The starting design is a 117-residue nanobody directed at a response regulator from Sphingobacterium, of which the sequence here may be a single domain. All structures, and all verdicts on whether a change strengthens, weakens or preserves binding, come from computation rather than measurement.

Target sequence: MKRKKIFICDDDRGITDMLQMIFQLSDVDVVVENNSVLAYDAIVRLMPDVVIVDLWMPVVSGDLLIKNIKGNPLLRDVYVICISASRDGKAVATEAGADRFIAKPFDLDDVLHAIDEGPGIKII

Starting nanobody, numbered sequentially rather than by an antibody scheme: QVQLQESGGGLVQPGGSLRLSCAASGSISSDDAAGWYRQAPGKQREPVAISLFGDITAYAEPVKGRFTISRDNAQNKVYLQMNSLKPEDTAVYYCWLFRIKTLESSWGQGTQVTVSS

A model of the two together, with the target as the first chain:
């Protein structure tokens, strides 16, 4: 059985802990990376179905990570959801190639809806 | 940062019941997420149950229909009612709280549950 895989990159451990718990209770595999430097290589190895990425991270920004994902032909089917508190975050994420943008603070329902509507993965 | 303290663990025979309680040192909002994890010897910590928005709950497959998470936000308490306990439910159970306004999670120290004849 091939379970869908969700990769979460956000240096905010509170958000990643919450999302990880929700996804771990669902019929999906979830991997969390709080260190943006390690994220791209982990994504290439994992080949996830969904990447949830924060825009503002130290060292490697979320927009650079998104551009790297979308520029890699092996990752072209990866659905990228960007979550950010940035006022200009939607424009930045869209220009980088994100498939969906969600503003912080967010409703959890918005995240779950995005994963359902885009890649068609039902959570809870 | 909120501190969490679990209680209600212990030794119980298969088929028995226990009710775990988790006391929070601060207020629990209806928008906060609360949950329970467990860790059996030699295994990774795994999620058991989560309560979202006060009325949305989800459970790990092995415990569905046997465990019920609930909370009393007025008393800053989270509960896990565990029925029809099996030896494989033996683990340390940890309370978890995610506060939406601060985006911080907190963990309790754990309470041992042992299911053995």
């Amino acid at each position: 059985m091939k379970r869908k895989k969700i990769f979460i990159c956000d240096d905010d451990r509170g958000i990643t802990d919450m999302l990880q718990m929700i996804f771990q209770l669902s019929d999906v595999d979830v991997v969390v990376e709080n260190n943006s430097v390690l994220a791209y290589d982990a994504i290439v190895r994992l080949m996830p179905d969904v990447v949830i990425v924060d825009l503002w991270m130290p060292v490697v920004s979320g927009d650079l990570l998104i551009k790297n994902i979308k520029g890699n032909p092996l990752l072209r089917d990866v659905y990228v959801i960007c979550i950010s508190a940035s006022r200009d975050g939607k424009a930045v994420a869209t220009e980088a190639g994100a498939d969906r943008f969600i503003a912080k603070p967010f409703d959890l329902d918005d995240v779950l809806h995005a994963i359902d509507e885009g890649p068609g993965i039902k959570i809870i | 940062q909120v501190q969490l303290q679990e209680s209600g663990g212990g030794l119980v025979q298969p088929g028995g019941s226990l009710r775990l309680s988790c006391a929070a040192s601060g207020s629990i909002s209806s928008d906060d997420a609360a949950g329970w994890y467990r860790q059996a010897p030699g295994k990774q910590r795994e999620p058991v149950a989560i309560s979202l928005f006060g009325d949305i709950t989800a459970y790990a497959e092995p415990v569905k229909g046997r465990f019920t998470i609930s909370r009393d936000n007025a008393q800053n308490k989270v509960y896990l009612q565990m029925n029809s306990l099996k030896p494989e439910d033996t683990a340390v159970y940890y309370c978890w709280l995610f506060r939406i306004k601060t985006l911080e999670s907190s963990w309790g120290q754990g309470t041992q549950v042992t299911v053995s004849s």

The nanobody sits against a largely nonpolar, helical face of the target. Its framework residues Tyr37 and Pro47, with Ile50 of CDR2, gather around the target's Met21, and the latter two also reach Leu25. In CDR3, Trp96 covers the target's Met18 and Met21, Phe98 lies over Gly14, Ile15 and Met18, Leu103 meets Ile15, and Ser105 hydrogen-bonds to Asp17. In CDR2, Phe53 rests on the target's Leu108 and Asp109, and Ala58 on Ile124. This design is the first incumbent, the best so far, on which each mutant is built and against which it is judged.

Y59R is predicted to make the nanobody a looser binder than the incumbent. Tyr59 in CDR2 only grazes the target's Leu25, and the arginine mutant has no reliable modelled pose. So light a contact does not explain the loss, though the tyrosine may help support its own loop.

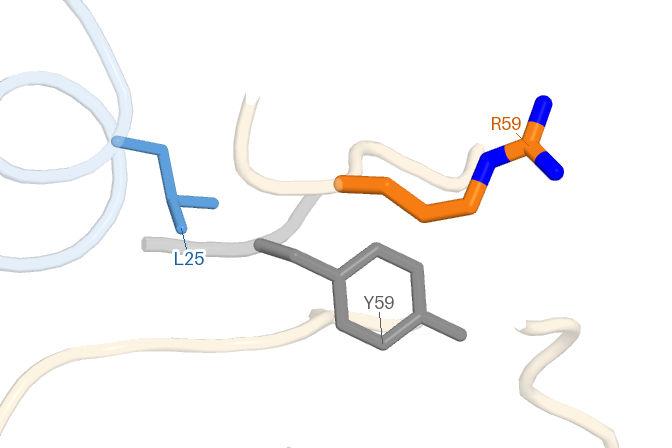
Y59R beside the target's Leu25, with the old side chain gray, the new one orange and target residues blue. The close-ups each come from a single predicted structure, whose polar contacts are dashed; only those that persist from model to model count as bonds in the text.

Taken alone, the L52F mutant is expected to bind less tightly than the incumbent. Leu52 in CDR2 lightly touches the target's Ile22, Leu108 and Ile124. Phenylalanine suits such nonpolar neighbours chemically, but the mutant cannot be placed with confidence, perhaps because a rigid ring fits the space poorly.

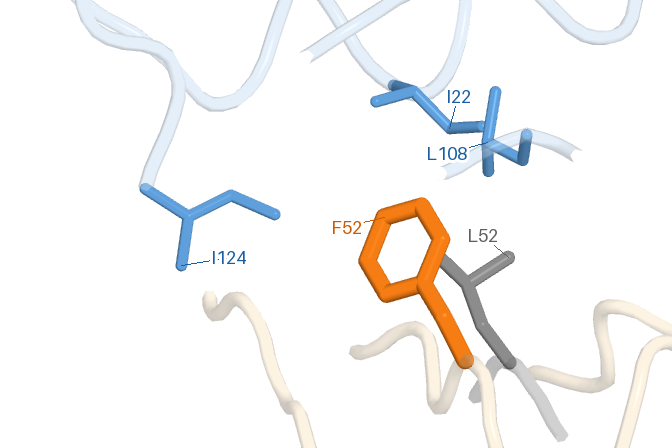
L52F with the target's Ile22, Leu108 and Ile124.

Carrying I50V+W96K+S105D, the nanobody is predicted to be impaired in binding. No dependable pose emerges. Lysine puts a charge where Trp96 covered the target's Met18 and Met21, aspartate replaces the hydrogen-bond partner of the target's Asp17 with a like charge, and valine shortens the side chain facing Met21 and Leu25. The charges are plausible culprits, but no substitution is isolated.

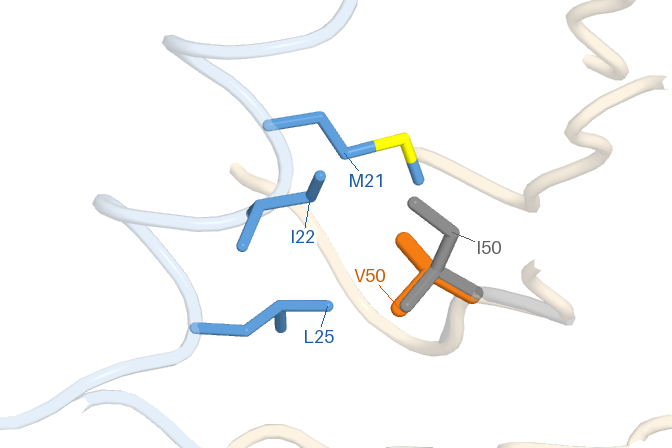
I50V, laid onto the earlier design's pose, with the target's Met21, Ile22 and Leu25.

G35S+F98Y is predicted to be affinity-reducing. Gly35 in CDR1 sits just within reach of the target's Met21, while Phe98 covers Gly14, Ile15 and Met18. Each substitution brings a hydroxyl toward a nonpolar surface, but the mutant's pose is too uncertain to show whether either is at fault.

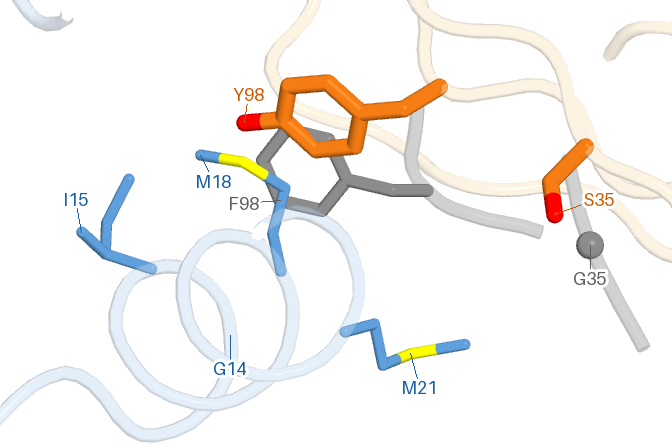
G35S+F98Y with the target's Gly14, Ile15, Met18 and Met21.

G35A+Y59F is expected to loosen binding relative to the incumbent. Again no trustworthy pose results, although the original residues only brush the target's Met21 and Leu25. Both mutants that give position 35 a side chain fare worse, which could mean there is little room there, but each carries a second substitution.

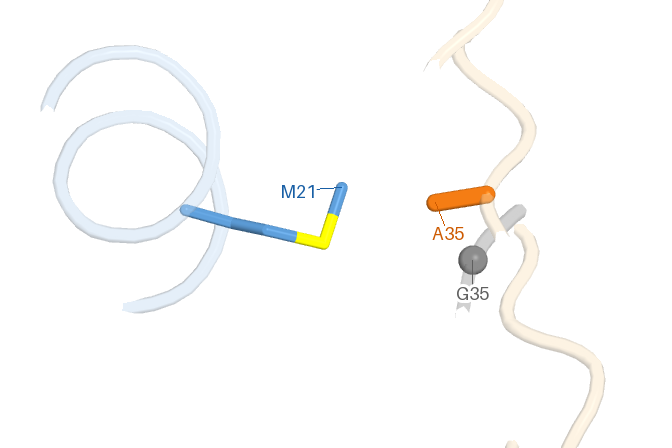
G35A with the target's Met21.

The S105T mutant is predicted to bind more tightly than the incumbent. Where Ser105 hydrogen-bonded to the target's Asp17, threonine bonds to the backbone of Gly14 and lies against both residues. Its extra methyl group probably helps it fit the exposed helix surface at this glycine. The nanobody's Trp107 also gains contact with the target's Met21, while Pro47 and Ile50 lose theirs. S105T is carried forward.

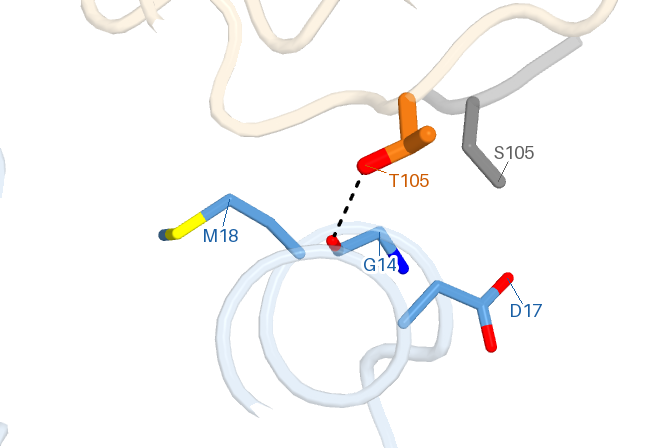
S105T with the target's Gly14, Asp17 and Met18.

With L103M, the nanobody is predicted to be improved in binding. Leu103 in CDR3 meets the target's Ile15 and Lys104, whereas methionine settles on the loop residues Pro105 and Phe106, which its longer, unbranched chain may reach more easily. The nanobody's Arg45 gains a salt bridge to the target's Asp17. The gain comes despite some lost CDR3 packing and the approach of the nanobody's Asp31 to the target's like-charged Asp107. L103M joins the incumbent.

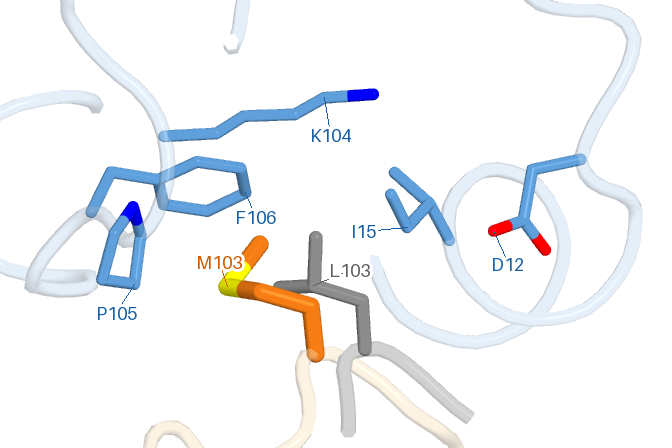
L103M with the target's Asp12, Ile15, Lys104, Pro105 and Phe106.

A58L+F98Y is expected to be affinity-enhancing. Ala58, by now only skimming the target's Leu25, becomes a leucine that rests firmly on it. Tyr98 keeps the phenylalanine's contact with the target's Met18 but gives up Phe106. The nanobody's Pro47 and Ile50 regain the target's Met21, and Phe53 reaches Ile124. Added nonpolar packing at 58 is an appealing explanation, though the credit cannot be divided, and tyrosine at 98 is evidently tolerated in this setting. Both substitutions are kept.

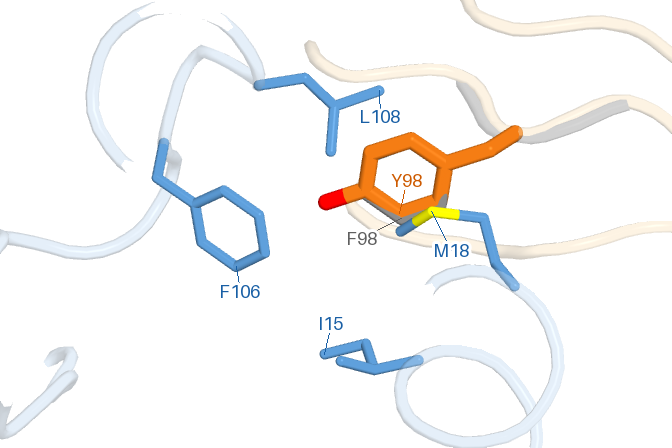
F98Y with the target's Ile15, Met18, Phe106 and Leu108.

T105Q is predicted to yield a looser binder than the incumbent. Glutamine lies along the target's Gly14 and Asp17, exchanging threonine's backbone hydrogen bond for one to Asp17. The nanobody's Arg45 loses both its salt bridge to that aspartate and its contact with Met21, so the two side chains may compete. New nonpolar contacts from the nanobody's Ala33, Leu52 and Leu58 apparently do not compensate.

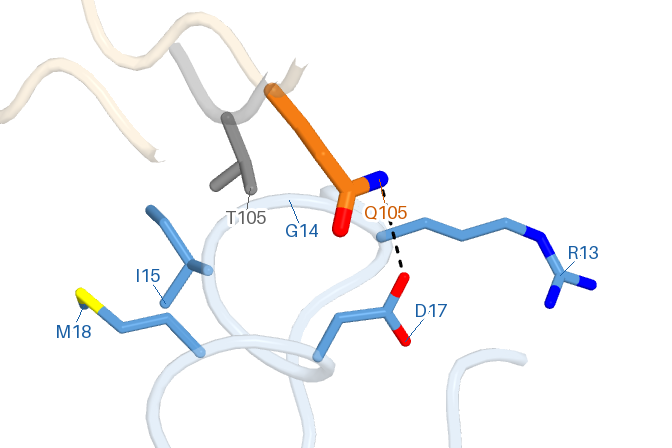
T105Q with the target's Arg13, Gly14, Ile15, Asp17 and Met18.

On its own, L52D is expected to leave binding about as tight as the incumbent's. Leu52 rests on the target's Ile22, while aspartate only grazes Leu108. The nanobody's Phe53 leaves the target's Leu108, Asp109 and Leu112, but Ala33 and Ile56 move onto Leu108, and Ile56 onto Asp109 too. This exchange may explain why a charge beside a nonpolar patch costs so little. The incumbent stands.

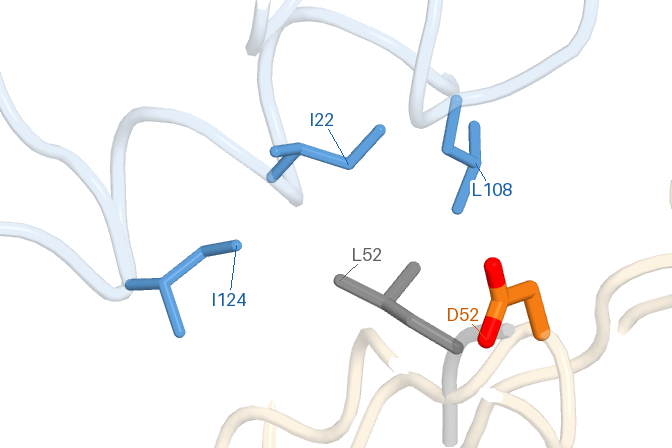
L52D with the target's Ile22, Leu108 and Ile124.

Carrying A33F+Y98L+T105V, the nanobody is predicted to be severely impaired in binding. It has no credible pose. A large ring replaces Ala33 of CDR1 near the target's Leu108, the aromatic ring over Met18 disappears, and valine lacks the hydroxyl that threonine offers to the Gly14 backbone. Any of these could contribute.

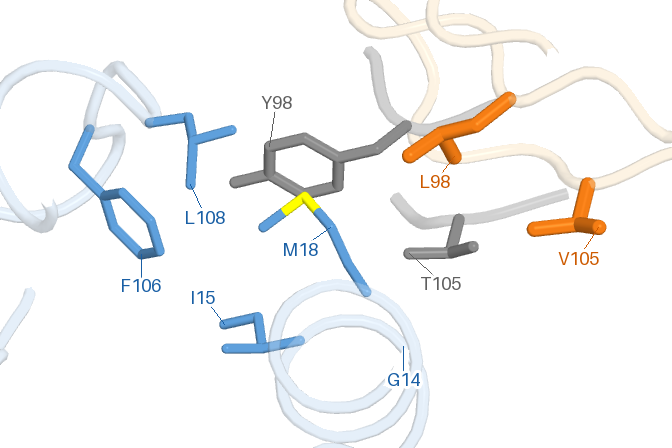
Y98L+T105V with the target's Gly14, Ile15, Met18, Phe106 and Leu108.

I50L is predicted to be strongly affinity-reducing. Leucine touches the same target residues as isoleucine, Met21, Ile22 and Leu25, so its own contacts do not explain the size of the loss. Nearby, however, the nanobody's Arg45 and Pro47 come off Met21, and the salt bridge to Asp17 breaks. Moving the branch point outward along the side chain may disturb how the framework seats on the helix.

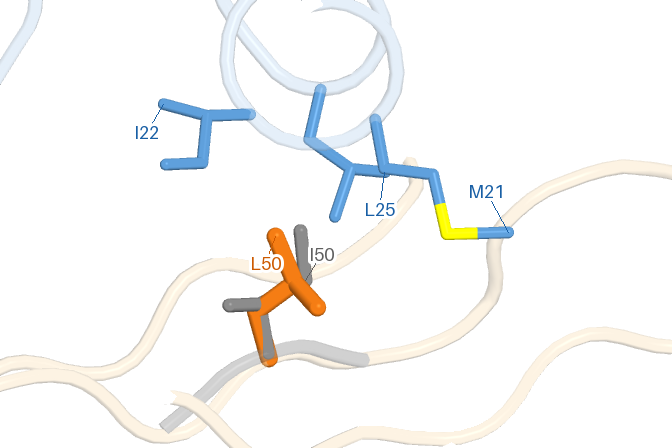
I50L with the target's Met21, Ile22 and Leu25.

K101F is expected to make the binder neither tighter nor looser. Lys101 in CDR3 has no lasting contact with the target, and phenylalanine merely brushes the target's Pro105. A nonpolar ring presumably earns little where it stays mostly exposed, and the substitution is not kept.

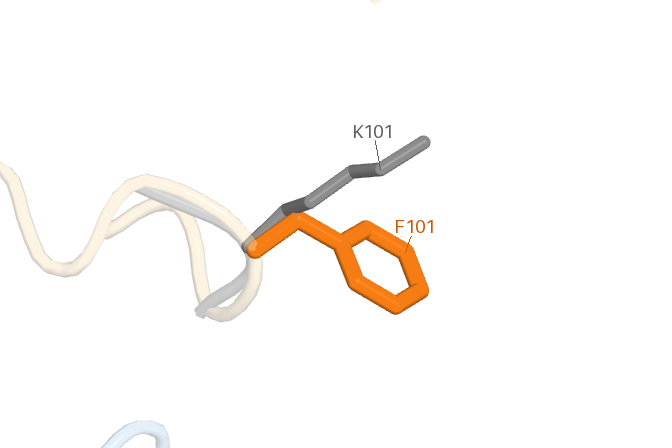
K101F, with no target residue close enough to be drawn.

The F53S+I100M+T105S mutant is predicted to bind less tightly than the incumbent. Serine at 53 gives up the ring's contacts with the target's Leu108, Asp109, Leu112 and Ile124. Serine at 105 loses the backbone hydrogen bond and scarcely reaches Gly14, and the nanobody's Arg45 loses its salt bridge. Met100 in CDR3 does engage the target's Met18 and Leu108, where isoleucine only skirted Pro105 through Leu108, but any benefit seems outweighed.

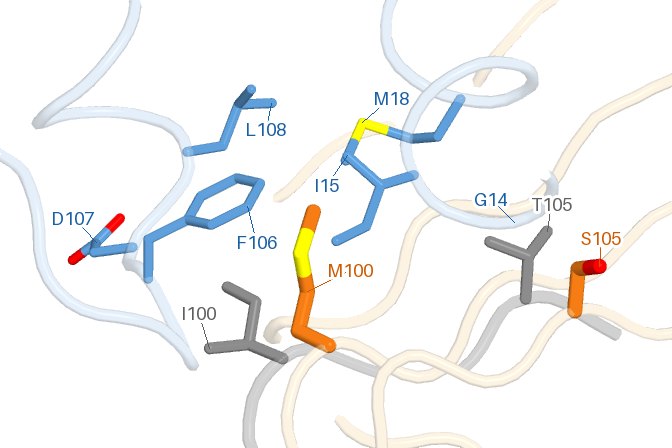
I100M+T105S with the target's Gly14, Ile15, Met18, Phe106, Asp107 and Leu108.

With A33T+W96F+Y98T, predicted binding is greatly impaired. The mutant cannot be positioned reliably. Both aromatic side chains over the target's Met18 become smaller, including the one that also covers Met21, while Ala33 grows near Leu108. Thinner cover for the methionines is a reasonable, though unisolated, cause.

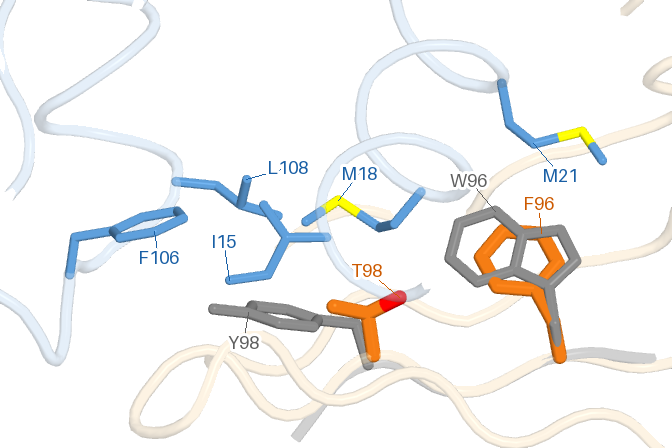
W96F+Y98T, laid onto the earlier design's pose, with the target's Ile15, Met18, Met21, Phe106 and Leu108.

F53P+T105Q is expected to be affinity-reducing. Proline retains only a glancing contact with the target's Leu108 out of the broad patch that Phe53 covered. Gln105 again bonds to the target's Asp17 while the nanobody's Arg45 lets go of it. Since T105Q alone is already predicted to weaken binding, proline's share is unclear.

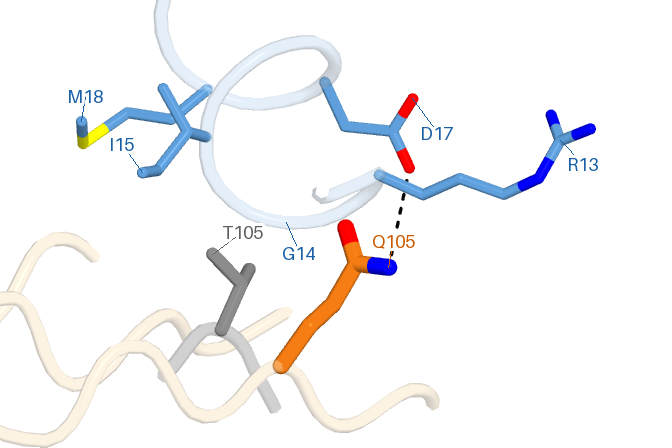
T105Q with the target's Arg13, Gly14, Ile15, Asp17 and Met18.

I50V+I100F+T105Q is predicted to make the nanobody a tighter binder than the incumbent. Phe100 rests on the target's Met18, Phe106 and Leu108, turning isoleucine's marginal contacts into a nonpolar bridge between helices and loop. Val50 keeps Met21 and Leu25 but releases Ile22. Gln105 bonds to Asp17, and the nanobody's Arg45 once more loses its salt bridge, which therefore appears dispensable. As T105Q alone is unfavorable, the gain probably depends on I100F, I50V or the combination. All three are carried forward.

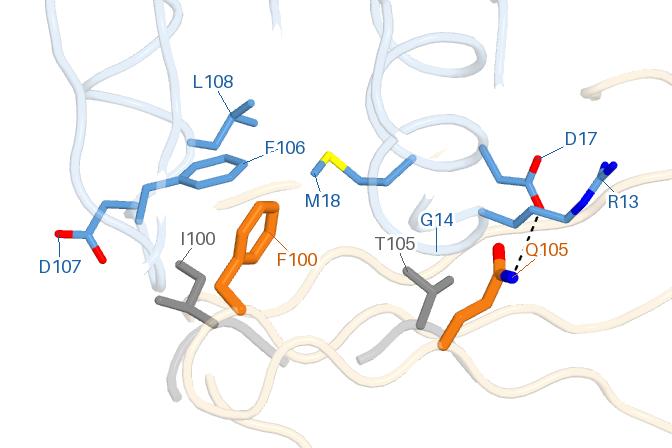
I100F+T105Q with the target's Arg13, Gly14, Asp17, Met18, Phe106, Asp107 and Leu108.

The L52F+I56T+F100S mutant is expected to bind far less tightly than the incumbent. Phe52 adds the target's Leu112 and Ile124 to leucine's contacts with Ile22 and Leu108, and Thr56 in CDR2 keeps isoleucine's contact with Ile124. Ser100, however, abandons Met18 and Leu108 and only skims Pro105 and Phe106, while the nanobody's Asp31 nears the target's Asp107. Losing the ring at 100 is a plausible cause, but L52F was also unfavorable alone, so the blame may be shared.

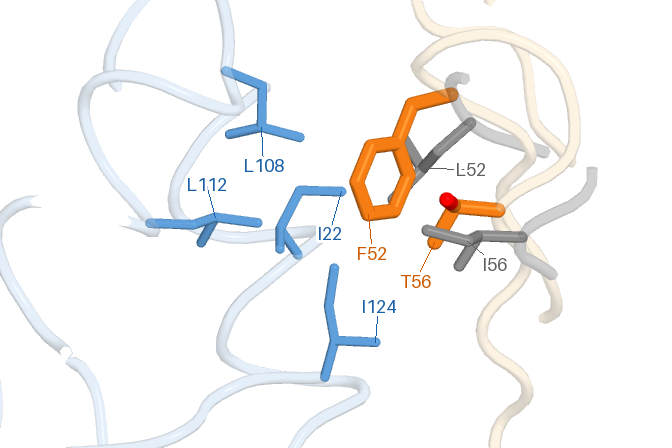
L52F+I56T with the target's Ile22, Leu108, Leu112 and Ile124.

The best design overall carries I50V+A58L+F98Y+I100F+L103M+S105Q. It is predicted to bind far better than the starting nanobody, and its interface is modelled with confidence.

Final sequence: QVQLQESGGGLVQPGGSLRLSCAASGSISSDDAAGWYRQAPGKQREPVAVSLFGDITLYAEPVKGRFTISRDNAQNKVYLQMNSLKPEDTAVYYCWLYRFKTMEQSWGQGTQVTVSS

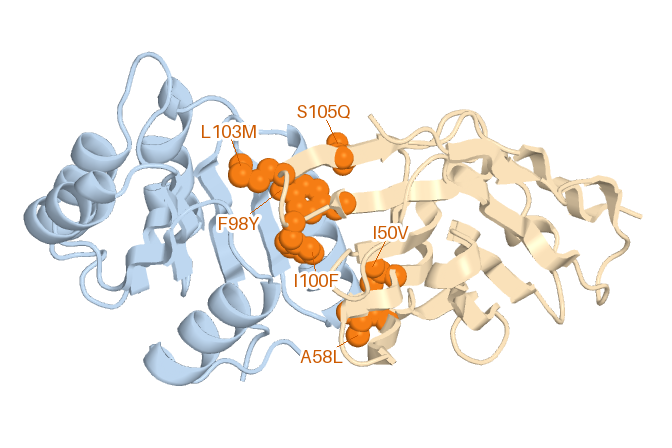
The final complex, with the target pale blue, the nanobody pale orange and side chains that differ from the start as orange spheres.

For this target, the predictions favor broad nonpolar cover of Met18, Met21 and Leu25, extended to Phe106 and Leu108. Aromatic side chains at nanobody positions 96, 98 and 100 surround the target's Met18. The nanobody's Tyr37 and Pro47 and a beta-branched residue at 50 hold Met21, with Tyr37 also bonding to the backbone of Asp17, and Leu58 adds cover on Leu25. Methionine at 103 suits the target's loop around Pro105, and Phe53 covers Leu108 and Asp109. Position 105 appears to want a neutral hydrogen-bonding side chain beside the target's Gly14 and Asp17: threonine improves on serine, while glutamine comes out ahead only alongside Val50 and Phe100.

The predictions disfavor leucine at nanobody position 50, phenylalanine at 52 and arginine at 59. On the weaker evidence of combined substitutions, they also argue against shrinking the aromatics at 53, 96, 98 and 100, placing charges at 96 or 105, and enlarging Ala33 or Gly35. Aspartate at 52 and phenylalanine at 101 are tolerated but bring no predicted gain.